Researcher: The target is the molybdenum cofactor biosynthesis protein MoaE from Enterococcus: MANIRLQKEPIDIATESDRLRSPFVGGIVTFSGTVREWTGDQQTAAIDYTAYEGMAQKEMQRLVEEIQTKQLSITLIHRIGRLQPMETAVFIGVAAPHRQAAFVACEYIIDRLKERVPIWKKEIAPNLAQEDI
The starting binder is a nanobody, numbered sequentially along its chain: QVQLQESGGGLVQAGGSLRLSCAASGSLGFILREGWYRQAPGKQRELVAAILLRVLTEYANSVKGRFTISRDNAANTVYLQMNSLKPEDTAVYYCNVKVSYRSTPAQDYWGQGTQVTVSS
How does it sit?

Modeller: It lies across a largely helical surface. In CDR1, F30 and L32 rest on target Y108. In CDR2, L52, L53, V55 and L56 cover a patch including target I67, L72, A101 and V104, while T57 and E58 hydrogen-bond to the target's Q71 and T69. CDR3 reaches target Y108 and R112 through S100, E115 through R102, and E66 through A106.

These structures, and whether each mutant strengthens or weakens binding, are computed predictions that no measurement has confirmed. Each mutant is compared with the parent, the best design so far.

Researcher: What does L52->Y/L56->Y do in CDR2?

Modeller: The modelled interaction gets much weaker. Binder Y52 keeps target T69 but loses I67, and Y56 lies against T69 and Q71, giving up the leucine's packing on L72, P97 and A101. The backbone hydrogen bond from binder T57 disappears too. The rings may be too bulky for this patch, though either could be responsible.

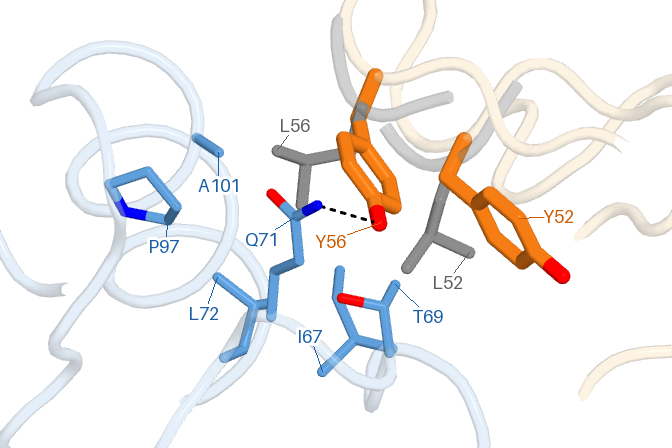
L52->Y/L56->Y near target I67, T69, L72 and A101, with old side chains gray, new ones orange and target residues blue. These views use one predicted model apiece and draw its polar contacts as dashes; the text follows the consensus of the predictions, so the two can differ.

Researcher: And S100->N/S103->T, in CDR3?

Modeller: That is expected to hurt. Binder N100 still hydrogen-bonds to target Y108 and R112 and adds packing on R112, while T103, like the serine, only grazes E115 and R116. The contacts do not explain the decline.

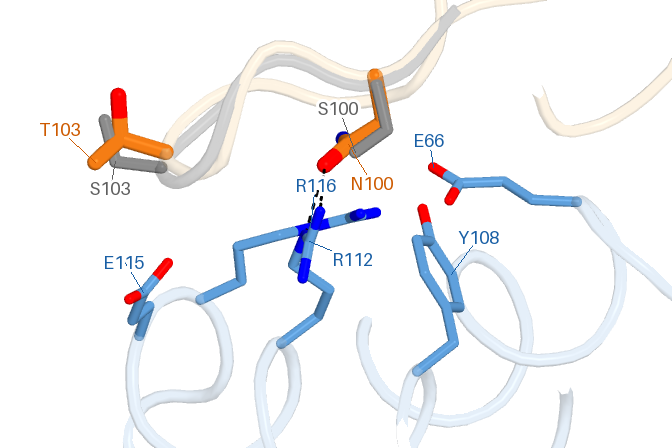
S100->N/S103->T with target Y108, R112, E115 and R116.

Researcher: How does L32->Y/P105->H fare?

Modeller: It is predicted to be harmful. Binder Y32 packs on target E66 as well as Y108, and H105 merely brushes E59 and R62. Binder S100 trades its hydrogen bonds with Y108 and R112 for one with R116, so the larger ring may be disturbing the arrangement around Y108.

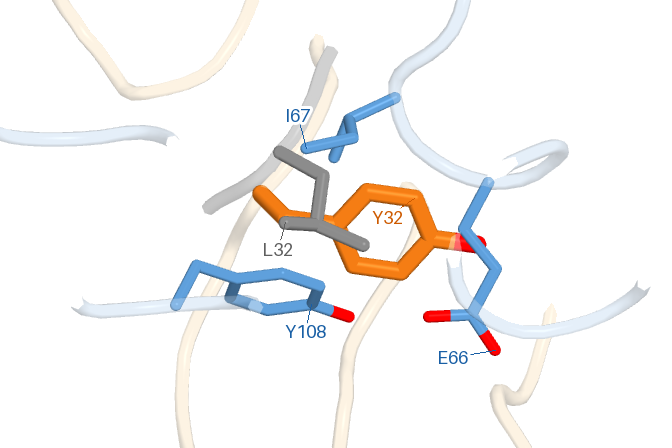
L32->Y beside target E66, I67 and Y108.

Researcher: What about neighbouring tyrosines in CDR3, T104->Y/P105->Y?

Modeller: Predicted binding stays about level. Both old residues were barely in contact. Now the backbone of binder Y104 hydrogen-bonds to target R116, while Y105 hydrogen-bonds to E59 and R62 and packs on them and R116. Perhaps these bonds merely replace ones the charged residues made with water. The parent stays.

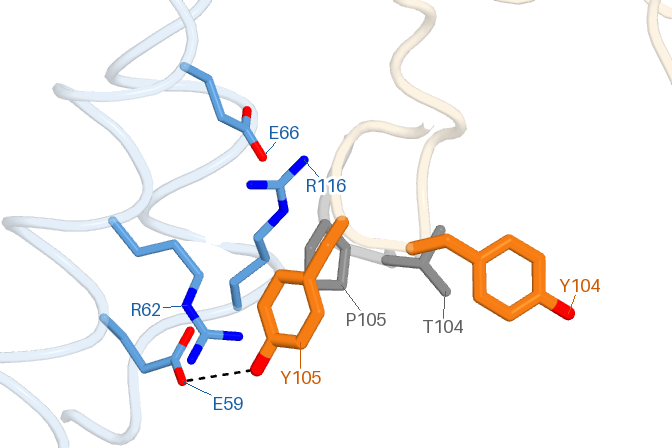
T104->Y/P105->Y near target E59, R62 and R116.

Researcher: What happens with F30->S/S103->Q?

Modeller: The pair is predicted to be harmless, with no gain either. Binder position 30 gives up its packing on target Y108 and only skims R112, and Q103 remains at the fringe of E115 and R116. The phenylalanine therefore appears dispensable.

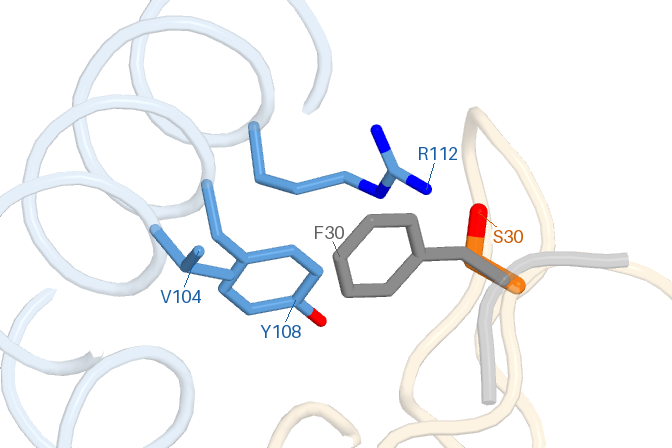
F30->S with target V104, Y108 and R112.

Researcher: And S100->I/P105->E?

Modeller: It is expected to hurt badly. Binder I100 still packs on target Y108 but has no hydroxyl for the hydrogen bonds to Y108 and R112. Binder E105 finds no stable partner, and A106 comes away from target E66. Losing those polar attachments plausibly loosens CDR3.

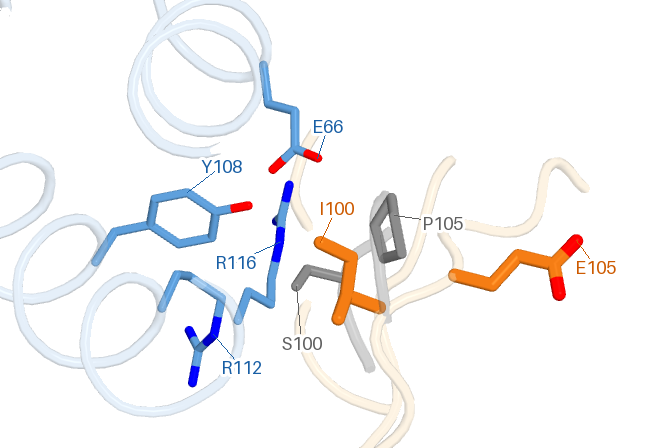
S100->I/P105->E near target E66, Y108, R112 and R116.

Researcher: Back in CDR2, what does V55->H/L56->Y do?

Modeller: The modelled interaction weakens sharply. The binder can no longer be placed reliably, so there are no new contacts to read. In the parent, V55 sits on target Q100 and A101, with L56 alongside. Both mutants carrying Y56 fare very poorly, which suggests limited room, although neither isolates it.

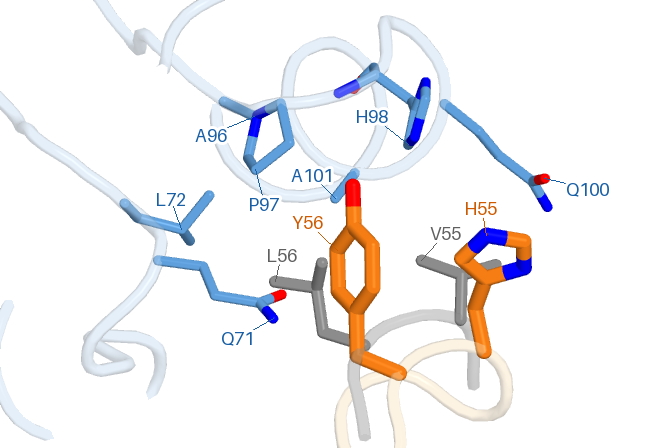
V55->H/L56->Y with target Q71, L72, Q100 and A101.

Researcher: How about L53->Y/A106->W?

Modeller: This is predicted to be very harmful. The position of the binder is again uncertain. The parent's L53 packs on target V104 and A105, and its A106 lies close enough to E66 for a backbone hydrogen bond. A large ring could obstruct either approach.

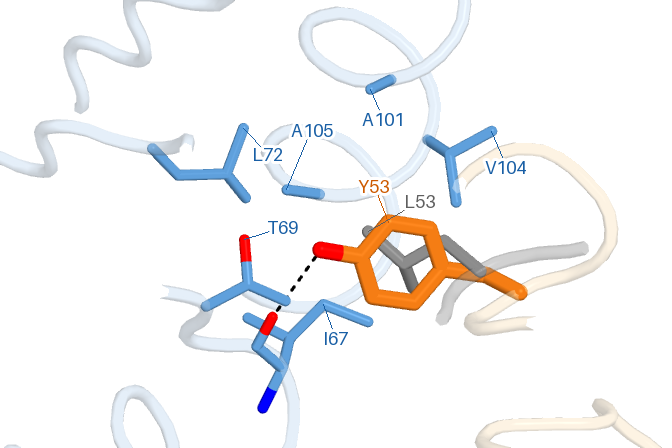
L53->Y near target I67, V104 and A105.

Researcher: What comes of L52->R/S103->V?

Modeller: The modelled interaction gets weaker. Binder R52 keeps target T69 and loses I67, while V103 stays peripheral. New hydrogen bonds from binder S100 and Y101 to target R116 do not rescue it. A long, charged side chain may be ill suited to the edge of a hydrophobic patch.

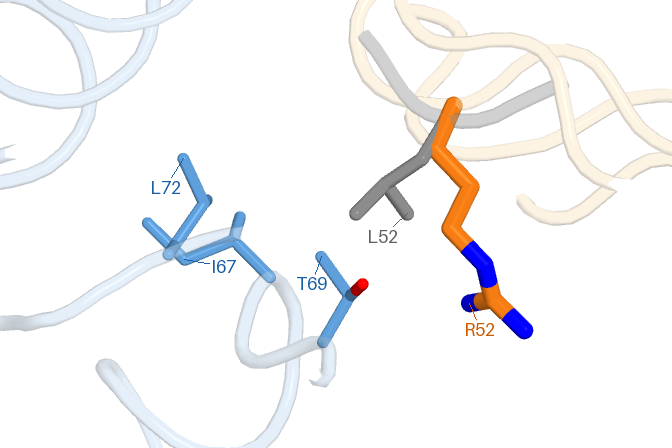
L52->R with target I67, T69 and L72.

Researcher: And the aspartates of L32->D/S100->D?

Modeller: They are expected to hurt severely. No dependable binding arrangement emerges. Both original binder residues lie against target Y108, and carboxylates there would probably be costly to strip of water, even with target R112 nearby.

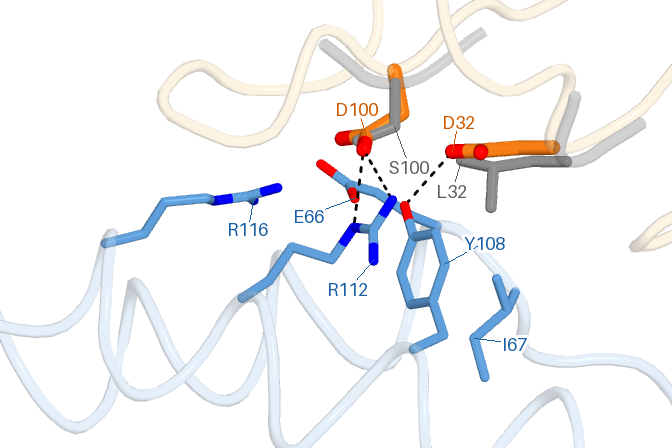
L32->D/S100->D around target Y108 and R112.

Researcher: What does L52->V/P105->E give?

Modeller: Little changes in predicted binding. Binder V52 keeps target T69 and loses I67, so that loss alone need not be costly. Binder E105 forms a salt bridge with target R62 but sits near the like-charged E59, and these effects may cancel. Its being tolerated here points to I100 as the likelier problem in S100->I/P105->E.

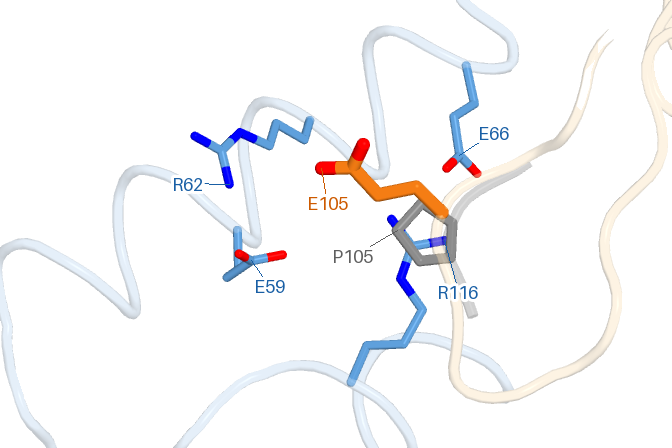
P105->E between target E59 and R62.

Researcher: How does E58->D/K98->R compare?

Modeller: It is predicted to be neutral. The shorter binder D58 loses the hydrogen bond to target T69, while R98 gains one to the backbone of E66, which the lysine hardly reached. One may offset the other, or neither may matter much.

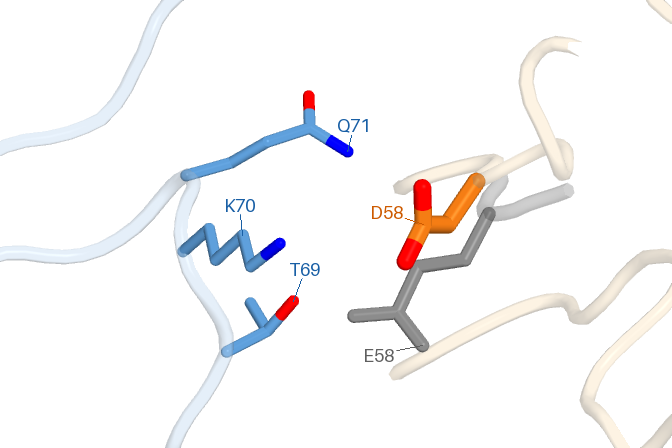
E58->D near target T69, K70 and Q71.

Researcher: And F30->D/S103->D?

Modeller: The modelled interaction is about as strong as before. Binder D30 exchanges packing on target Y108 for a salt bridge with R112, and D103 only grazes R116. Both positions seem able to accept a charge. The parent is still the starting design.

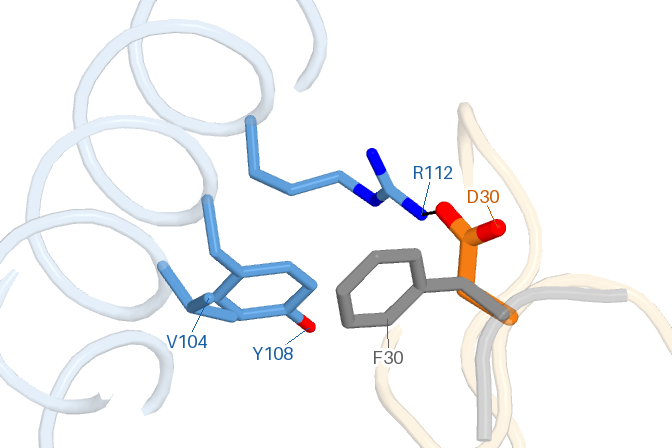
F30->D with target Y108 and R112.

Researcher: What about F30->L/L52->I?

Modeller: The modelled interaction gets stronger. Binder L30 packs on target Y108 as the phenylalanine did, and I52 touches I67 and T69 more lightly than the leucine. The contacts offer no clear reason for the gain, and neither mutation can be credited alone. This mutant becomes the parent, carrying both forward.

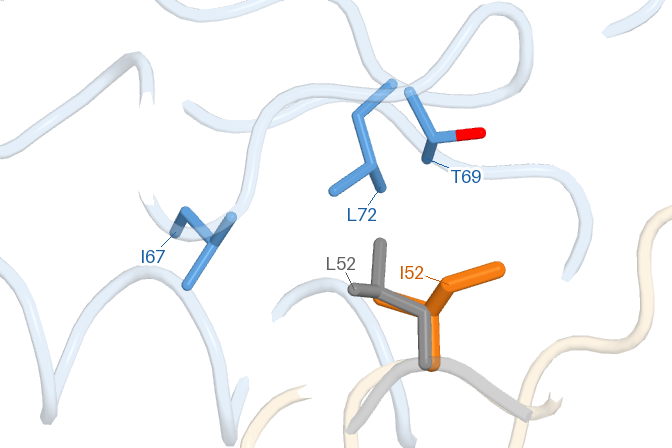
L52->I beside target I67, T69 and L72.

Researcher: On that parent, what does E58->K/A106->L do?

Modeller: It is predicted to do substantial harm. Binder K58 loses the hydrogen bond to target T69 and settles on nothing else. Binder L106 scarcely touches target E66, losing the alanine's packing and backbone hydrogen bond, and P105 leaves target R62. Since D58 loses the T69 bond in a tolerated mutant, the charge reversal or the bulk at 106 is the likelier cause.

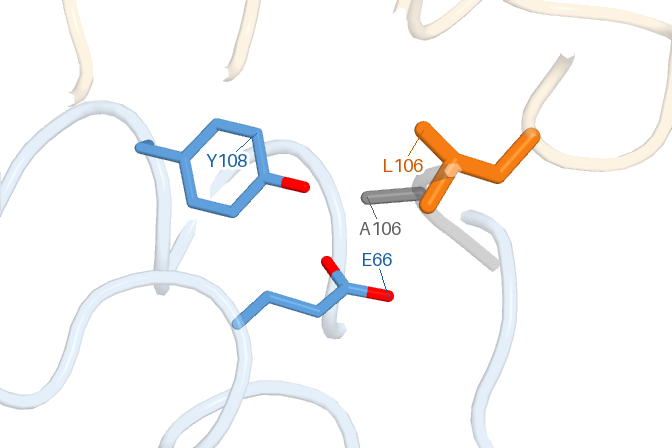
A106->L near target E66 and Y108.

Researcher: And L30->R/S103->P?

Modeller: That is expected to help. Binder R30 keeps the packing on target Y108 and adds a salt bridge to E107, despite lying near the like-charged R112. Binder P103 packs on target E115, where the serine only brushed R116. Neighbouring binder R102 gains a salt bridge to target D111 and a hydrogen bond to its backbone, though it also approaches R112. Proline may steady the loop for this, but the mutations' contributions cannot be separated. Both are kept.

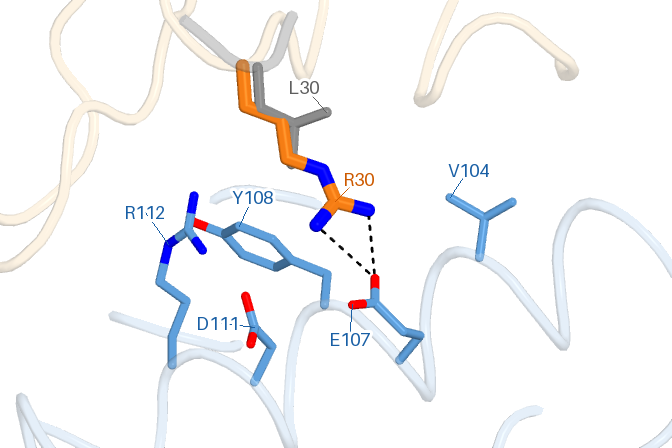
L30->R with target E107, Y108 and R112.

Researcher: Which design comes out best overall?

Modeller: That last mutant, which differs from the start by F30->R/L52->I/S103->P. It is predicted to bind more strongly than the starting design, and its interface is modelled with confidence.
Its sequence is: QVQLQESGGGLVQAGGSLRLSCAASGSLGRILREGWYRQAPGKQRELVAAIILRVLTEYANSVKGRFTISRDNAANTVYLQMNSLKPEDTAVYYCNVKVSYRPTPAQDYWGQGTQVTVSS

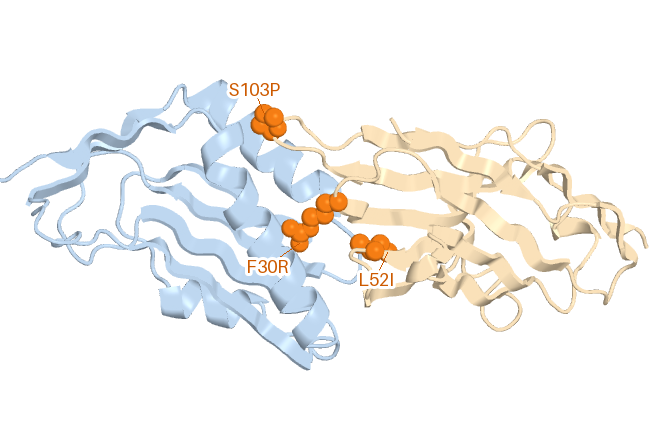
The whole final complex, with the target pale blue, the binder pale orange and side chains that differ from the start as orange spheres.

Researcher: So what does this target want from a binder?

Modeller: The predictions favor compact aliphatic side chains in CDR2, with binder L53, V55 and L56 covering target I67, L72, A101, V104 and A105, and isoleucine, leucine or valine at 52. Beside them, binder T57 and an acidic residue at 58 face the target's T69 to Q71 loop. Around target Y108, they favor leucine at binder 32 and the small hydroxyl of S100, which also reaches target R112. Alanine at binder 106 keeps the backbone close to target E66.

The best design also pairs binder R30 with target E107, and binder R102 with target D111 and E115, with P103 alongside. Binder positions 30, 104 and 105 appear tolerant, though added contacts there do not guarantee a predicted gain.

Because the mutations come in pairs, the warnings are inferences. The predictions disfavor rings in the CDR2 patch, arginine at binder 52, tyrosine or aspartate at 32, replacing S100, lysine at 58 and bulk at 106.